# Minibinder mutations against a bacterial DUF1330 domain-containing protein

Target sequence: MAAYFICTMTIHDPDNYKNYTALTPETVARFGGKFLTRGDAVMTVEGPEFTERLVILEFPDRETALSWYHDADYQTASAFRRASSQGRMILQEGRDNKVNPDPKI

Starting binder: SNKNLKNKSKLNAKDMKAIMRPLREAIELWRKGDKNAKKALEEAAKRAEETAKELGFGDVEVKAEEVSKKILKITIIIKGDGKREYEMIFER

All structures and binding outcomes here were computed, and none was measured experimentally.

## K10R/N12A/E85D

K10R/N12A/E85D was predicted to diminish binding relative to the starting design, which remained the baseline. In the binder's loop, Arg10 kept lysine's salt bridge to the target's Asp13 but lost its packing against Asn16. Positions 12 and 85 only grazed the target before and after, so that packing was the only visible loss.

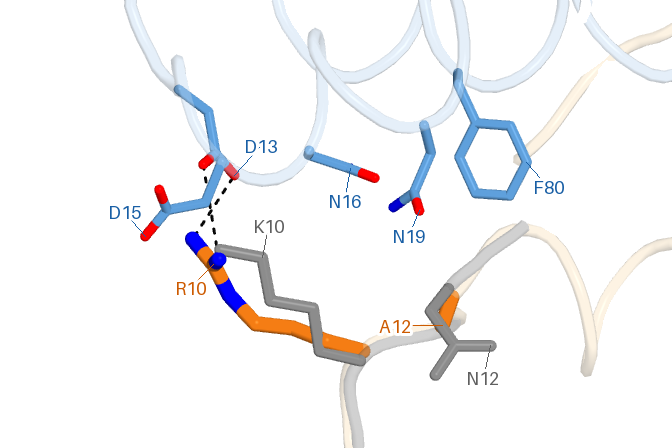
K10R and N12A near the target's Asp13, Asn16 and Asn19, with old side chains gray, new ones orange and target residues blue. The close-ups each come from a single predicted structure, whose polar contacts are dashed; the text counts only contacts that most of the models share.

## K10L/R84Q/M88Q

Predicted binding also fell with K10L/R84Q/M88Q, and the baseline stood. Leu10 and Gln84, both uncharged, gave up their salt bridges to the target's Asp13. On strand 3, Gln88 packed like methionine against the target's Gln75, Thr76 and Ala79 and added hydrogen bonding to Thr76, while binder Met20 lost contact with that threonine. The new polar bonds may not have repaid the cost of burying an amide.

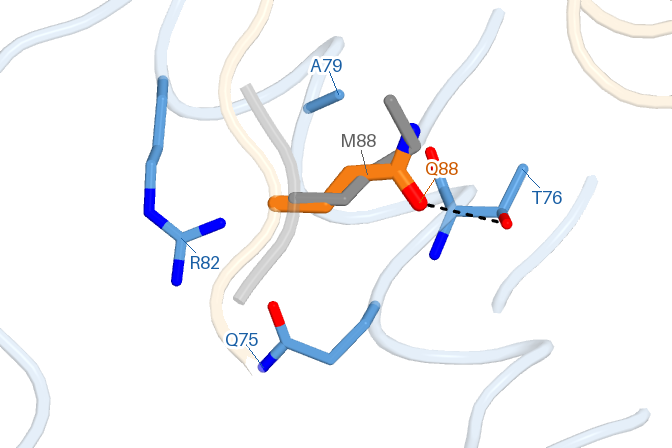
M88Q beside the target's Gln75, Thr76 and Ala79.

## M20I/R24Q/F90H

M20I/R24Q/F90H left predicted binding essentially unchanged and was not adopted. On helix 1, Ile20 still packed against the target's Thr76, whereas Gln24 lost arginine's salt bridge to Asp73. On strand 3, His90 preserved phenylalanine's contacts with the target's Ala72 and Gln75, suggesting that another flat ring could serve there.

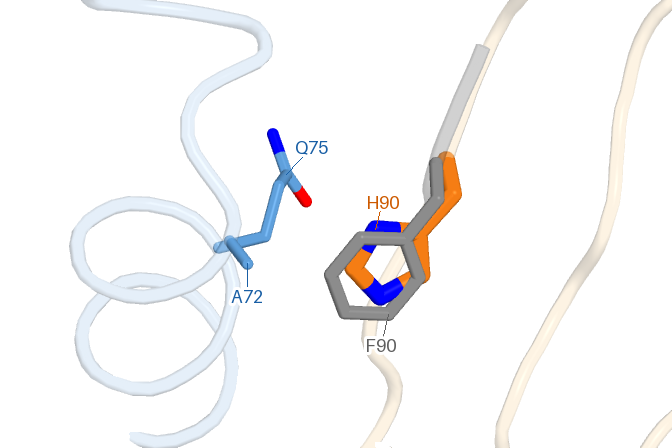
F90H beside the target's Ala72 and Gln75.

## M16T/R24L/F90L

M16T/R24L/F90L was predicted to diminish binding sharply and was discarded. The mutant had no reliable pose, so its contacts could not be read. It had shortened binder Met16, which lay against the target's Thr76 and Phe80, and removed both the charge at 24 and the ring at 90. Poorer packing was a plausible cause.

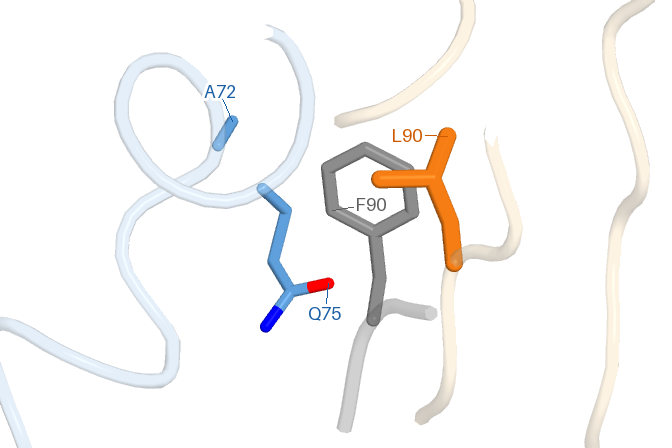
F90L with the target's Ala72 and Gln75.

## L11V/R31K/E91L

L11V/R31K/E91L was predicted to boost binding and became the baseline. Loop residue Val11 kept leucine's packing on the target's Phe80 but lost its backbone hydrogen bond to Asn19. Like arginine, Lys31 bonded to the backbone of the target's His70. Leu91 traded glutamate's side-chain bond to His70 for a backbone bond, and binder Ile89 gained one too. Better seating of strand 3 may have outweighed the losses, which included the salt bridge from binder Lys10 to the target's Asp13.

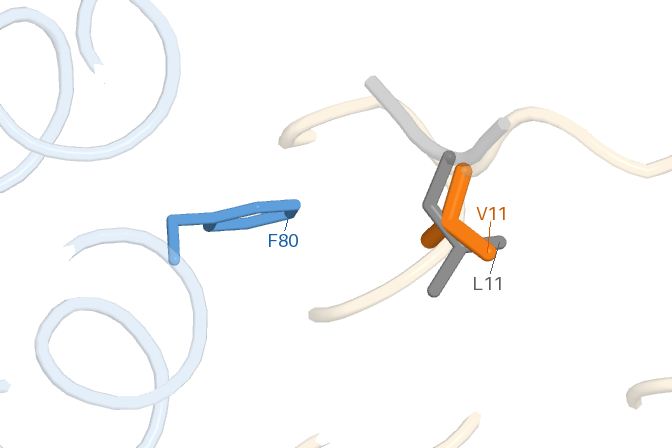
L11V beside the target's Phe80.

## A13M/K31S/E85L

A steep drop in predicted binding ruled out A13M/K31S/E85L. On helix 1, Met13 still touched the target's Leu23 but lost alanine's backbone hydrogen bond to Asn19, perhaps through crowding. Ser31 was apparently too short to reach the target's His70, and binder Ile89 lost its bond there as well. Position 85 stayed peripheral.

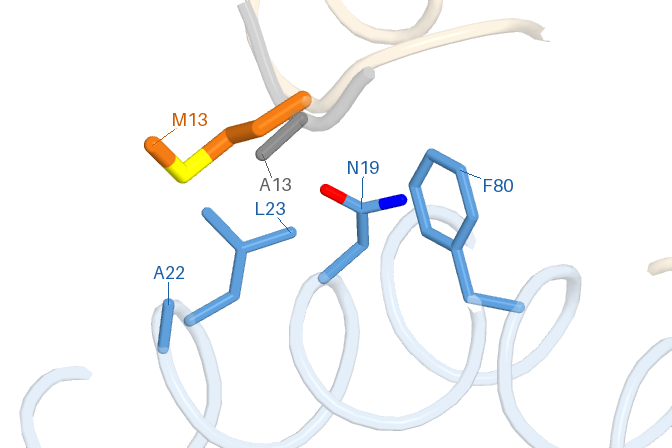
A13M near the target's Asn19 and Leu23.

## N12F/M20E/M88L

N12F/M20E/M88L greatly diminished predicted binding and was dropped. No trustworthy complex emerged to explain why. Position 12 had been marginal, but binder Met20 and Met88 had both packed on the target's Thr76. A charge at 20 or a branched side chain at 88 could have disrupted that shared patch.

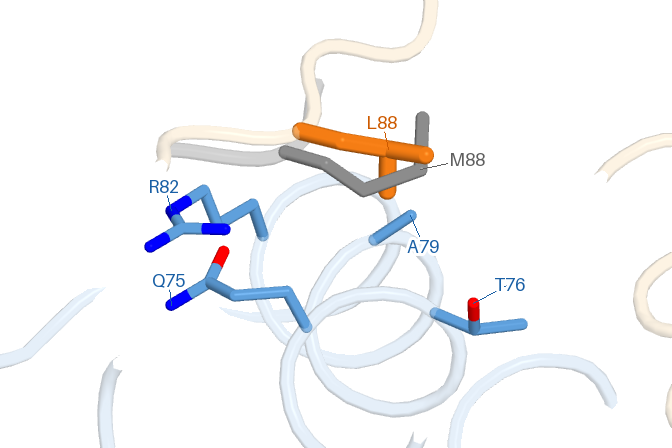
M88L laid onto the baseline's pose, near the target's Gln75, Thr76 and Ala79.

## A18K/R24H/R84Q/L91E

With A18K/R24H/R84Q/L91E came a predicted boost in binding, and this mutant became the baseline. His24 exchanged arginine's salt bridge to the target's Asp73 for packing on Ala72. The restored Glu91 now bonded to the target's His70 through both backbone and side chain. Binder Phe90 also reached His70, and binder Ala13 regained its packing on Asn19. Lys18 and Gln84 had no stable contacts, and Arg84 had by then only brushed the target's Asp13. A closer fit around His70 and Ala72 was a likely explanation, though no mutation was isolated.

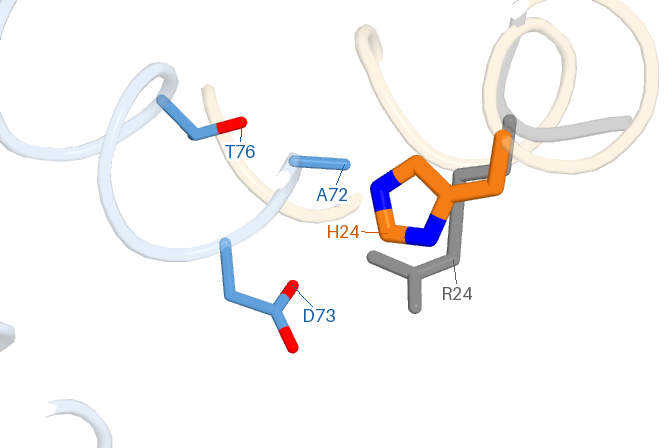
R24H near the target's Ala72, Asp73 and Thr76.

## V11M/N12M/M88Y/F90S

V11M/N12M/M88Y/F90S was predicted to diminish binding severely and was rejected. Met11 recovered a backbone bond to the target's Asn19, and Met12 stayed marginal. However, Ser90 lost all the ring's packing, and the bulkier Tyr88 contacted the target's Ala72 instead of Ala79. Binder Met20, His24 and Lys31 lost their contacts too, suggesting that changes on the strand had unseated the helix.

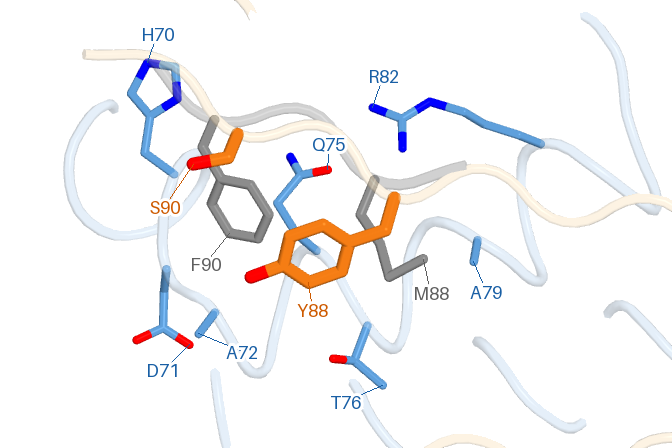
M88Y and F90S near the target's His70, Ala72, Gln75, Thr76 and Ala79.

## K10S/H24N/I77L/Y86F

Predicted binding fell far below the baseline with K10S/H24N/I77L/Y86F, which was set aside. On strand 3, Phe86 still packed on the target's Ala79, Phe80 and Ala83, but without tyrosine's hydroxyl it lost a hydrogen bond to Asn16. Asn24 only skimmed the target's Ala72, and binder Phe90 lost contact with His70. These losses probably mattered more than the changes at 10 and 77, which had made little or no contact.

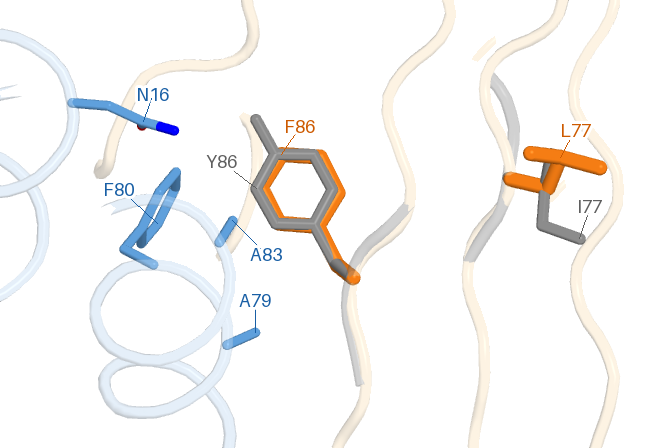
Y86F and I77L, shown with the target's Asn16, Ala79, Phe80 and Ala83.

## N4S/L23F/K83L

N4S/L23F/K83L made no appreciable difference to predicted binding, so the baseline was kept. None of these binder positions held a lasting target contact before or after. Binder His24 gained a hydrogen bond to the target's Asp73 without evident benefit.

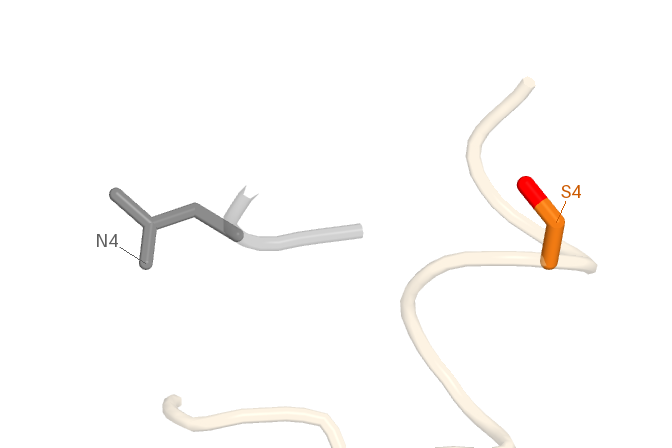
N4S, with the old binder laid onto the new pose and no target residue close enough to draw.

## K10R/M16S/E87M/E91R

K10R/M16S/E87M/E91R was predicted to diminish binding drastically and went no further. Its pose was too uncertain to interpret. Ser16 removed most of a side chain that had packed on the target's Thr76 and Phe80, and Arg91 reversed the charge beside His70. Both seemed likelier causes than the mutations at 10, a marginal position, or 87, which had bonded to the target's Arg82 through its backbone.

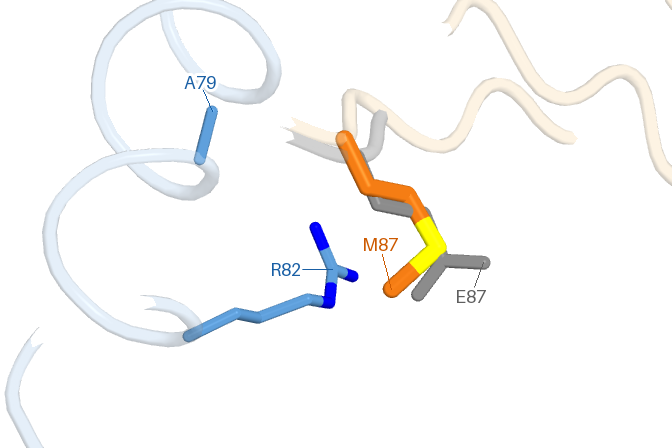
E87M laid onto the baseline's pose, near the target's Ala79 and Arg82.

## N12Q/A13S/Y86N/E91G

N12Q/A13S/Y86N/E91G brought a large predicted loss of binding and was not kept. Gln12 added a hydrogen bond to the target's Asn19, and the small Ser13 retained alanine's contacts. Asn86, however, reached only the target's Ala79, losing Asn16, Phe80 and Ala83, while Gly91 kept just its backbone bond to His70. Stripping these strand side chains probably outweighed the gain.

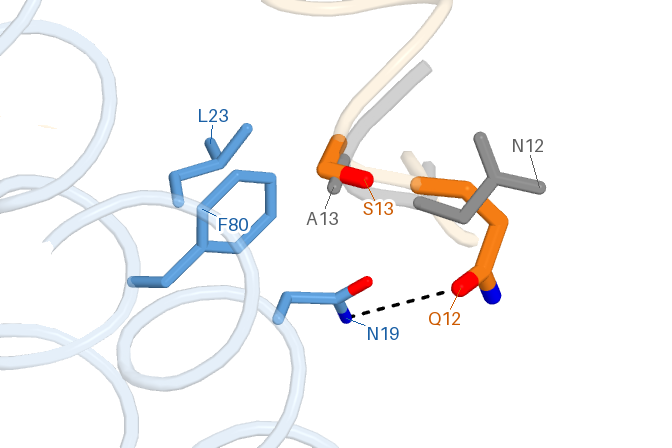
A13S and N12Q near the target's Asn19, Leu23 and Phe80.

## V11A/Y86V/E87W/E91T

For V11A/Y86V/E87W/E91T, predicted binding was again greatly diminished, and the baseline held. Ala11 scarcely reached the target's Phe80, and Val86 touched only Ala79, leaving Phe80 poorly covered. Thr91 lost the backbone bond to the target's His70, and binder Met88 lost contact with Ala79. New packing between Trp87 and the target's Arg82 evidently did not compensate.

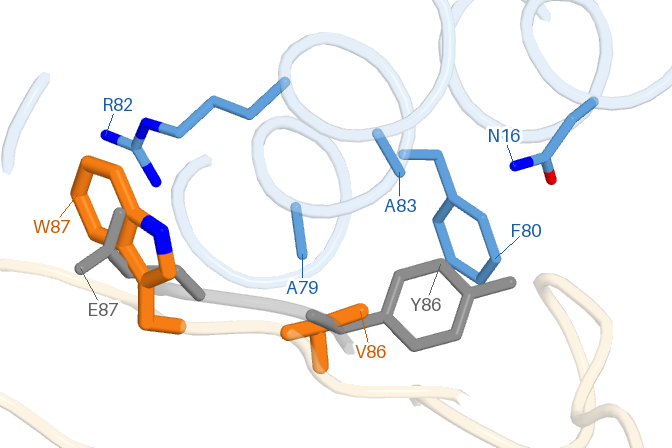
Y86V and E87W near the target's Asn16, Ala79, Phe80, Arg82 and Ala83.

## N4S/S9L/I77L

N4S/S9L/I77L was predicted to leave binding about the same and was not carried forward. Loop positions 4 and 9 and strand 2 position 77 stayed off the interface. This suggested that I77L had contributed little to the earlier drop with K10S/H24N/I77L/Y86F.

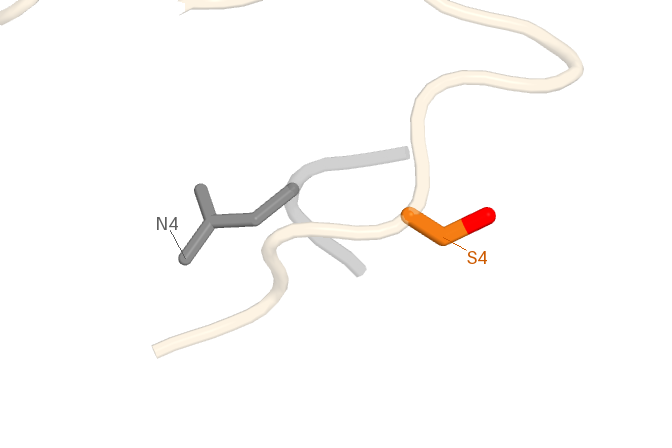
N4S, with no target residue near enough to be shown.

## M16L/F90Y/E91S

Although chemically modest, M16L/F90Y/E91S was predicted to diminish binding heavily and was rejected. Leu16 still packed on the target's Thr76 and Phe80, and Ser91 retained glutamate's contacts with His70. Tyr90 lost its packing on His70, and binder Met20 no longer touched Thr76. These changes did not fully explain so large a drop.

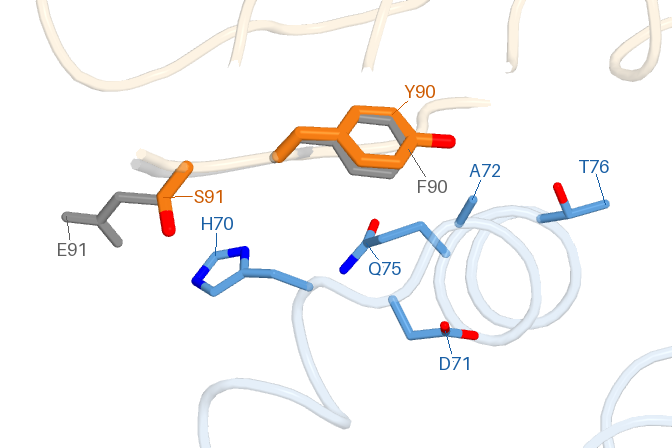
F90Y and E91S near the target's His70, Ala72 and Gln75.

## The resulting design

The best design carried L11V/A18K/R24H/R31K/R84Q, with Glu91 back in place. It was predicted to bind far better than the start, with a confidently modelled interface.

Final binder: SNKNLKNKSKVNAKDMKKIMRPLHEAIELWKKGDKNAKKALEEAAKRAEETAKELGFGDVEVKAEEVSKKILKITIIIKGDGKQEYEMIFER

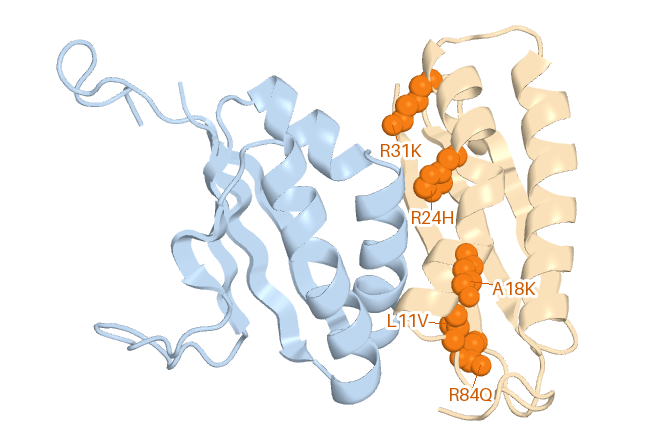
The whole final complex, with the target pale blue, the binder pale orange and side chains differing from the start as orange spheres.

## What the predictions favored

The predictions favored binder helix 1 and strand 3 packed together against the target's surface from His70 to Ala83. Because mutations came in groups, the preferences at individual positions remain inferences.

On the strand, Tyr86 offered a ring for the target's Ala79, Phe80 and Ala83 and a hydroxyl for Asn16. Flexible Met88 fitted against Gln75, Thr76 and Ala79. Position 90 suited phenylalanine, or possibly histidine, beside Ala72. Backbone hydrogen bonds from 87, 89 and 91 secured the strand to the target's Arg82, Gln75 and His70, with glutamate or leucine workable at 91.

On the helix and preceding loop, the predictions favored a small residue at 13 by the target's Asn19 and Leu23, with Lys17 also against Leu23. Hydrophobic Val11, Met16 and Met20 covered the target's Phe80 and Thr76. His24 packed on Ala72, and a long hydrogen-bond donor at 31 reached the backbone of His70.

Every mutant that replaced binder Met16, Tyr86 or Met88 lost predicted binding, so those residues looked best left alone. Bulk at 13, charge at 20, a short side chain at 31 and loss of the ring at 90 also accompanied large predicted drops. Salt bridges to the target's Asp13 and Asp73 appeared dispensable, and mutations confined to sites off the interface brought no predicted gain.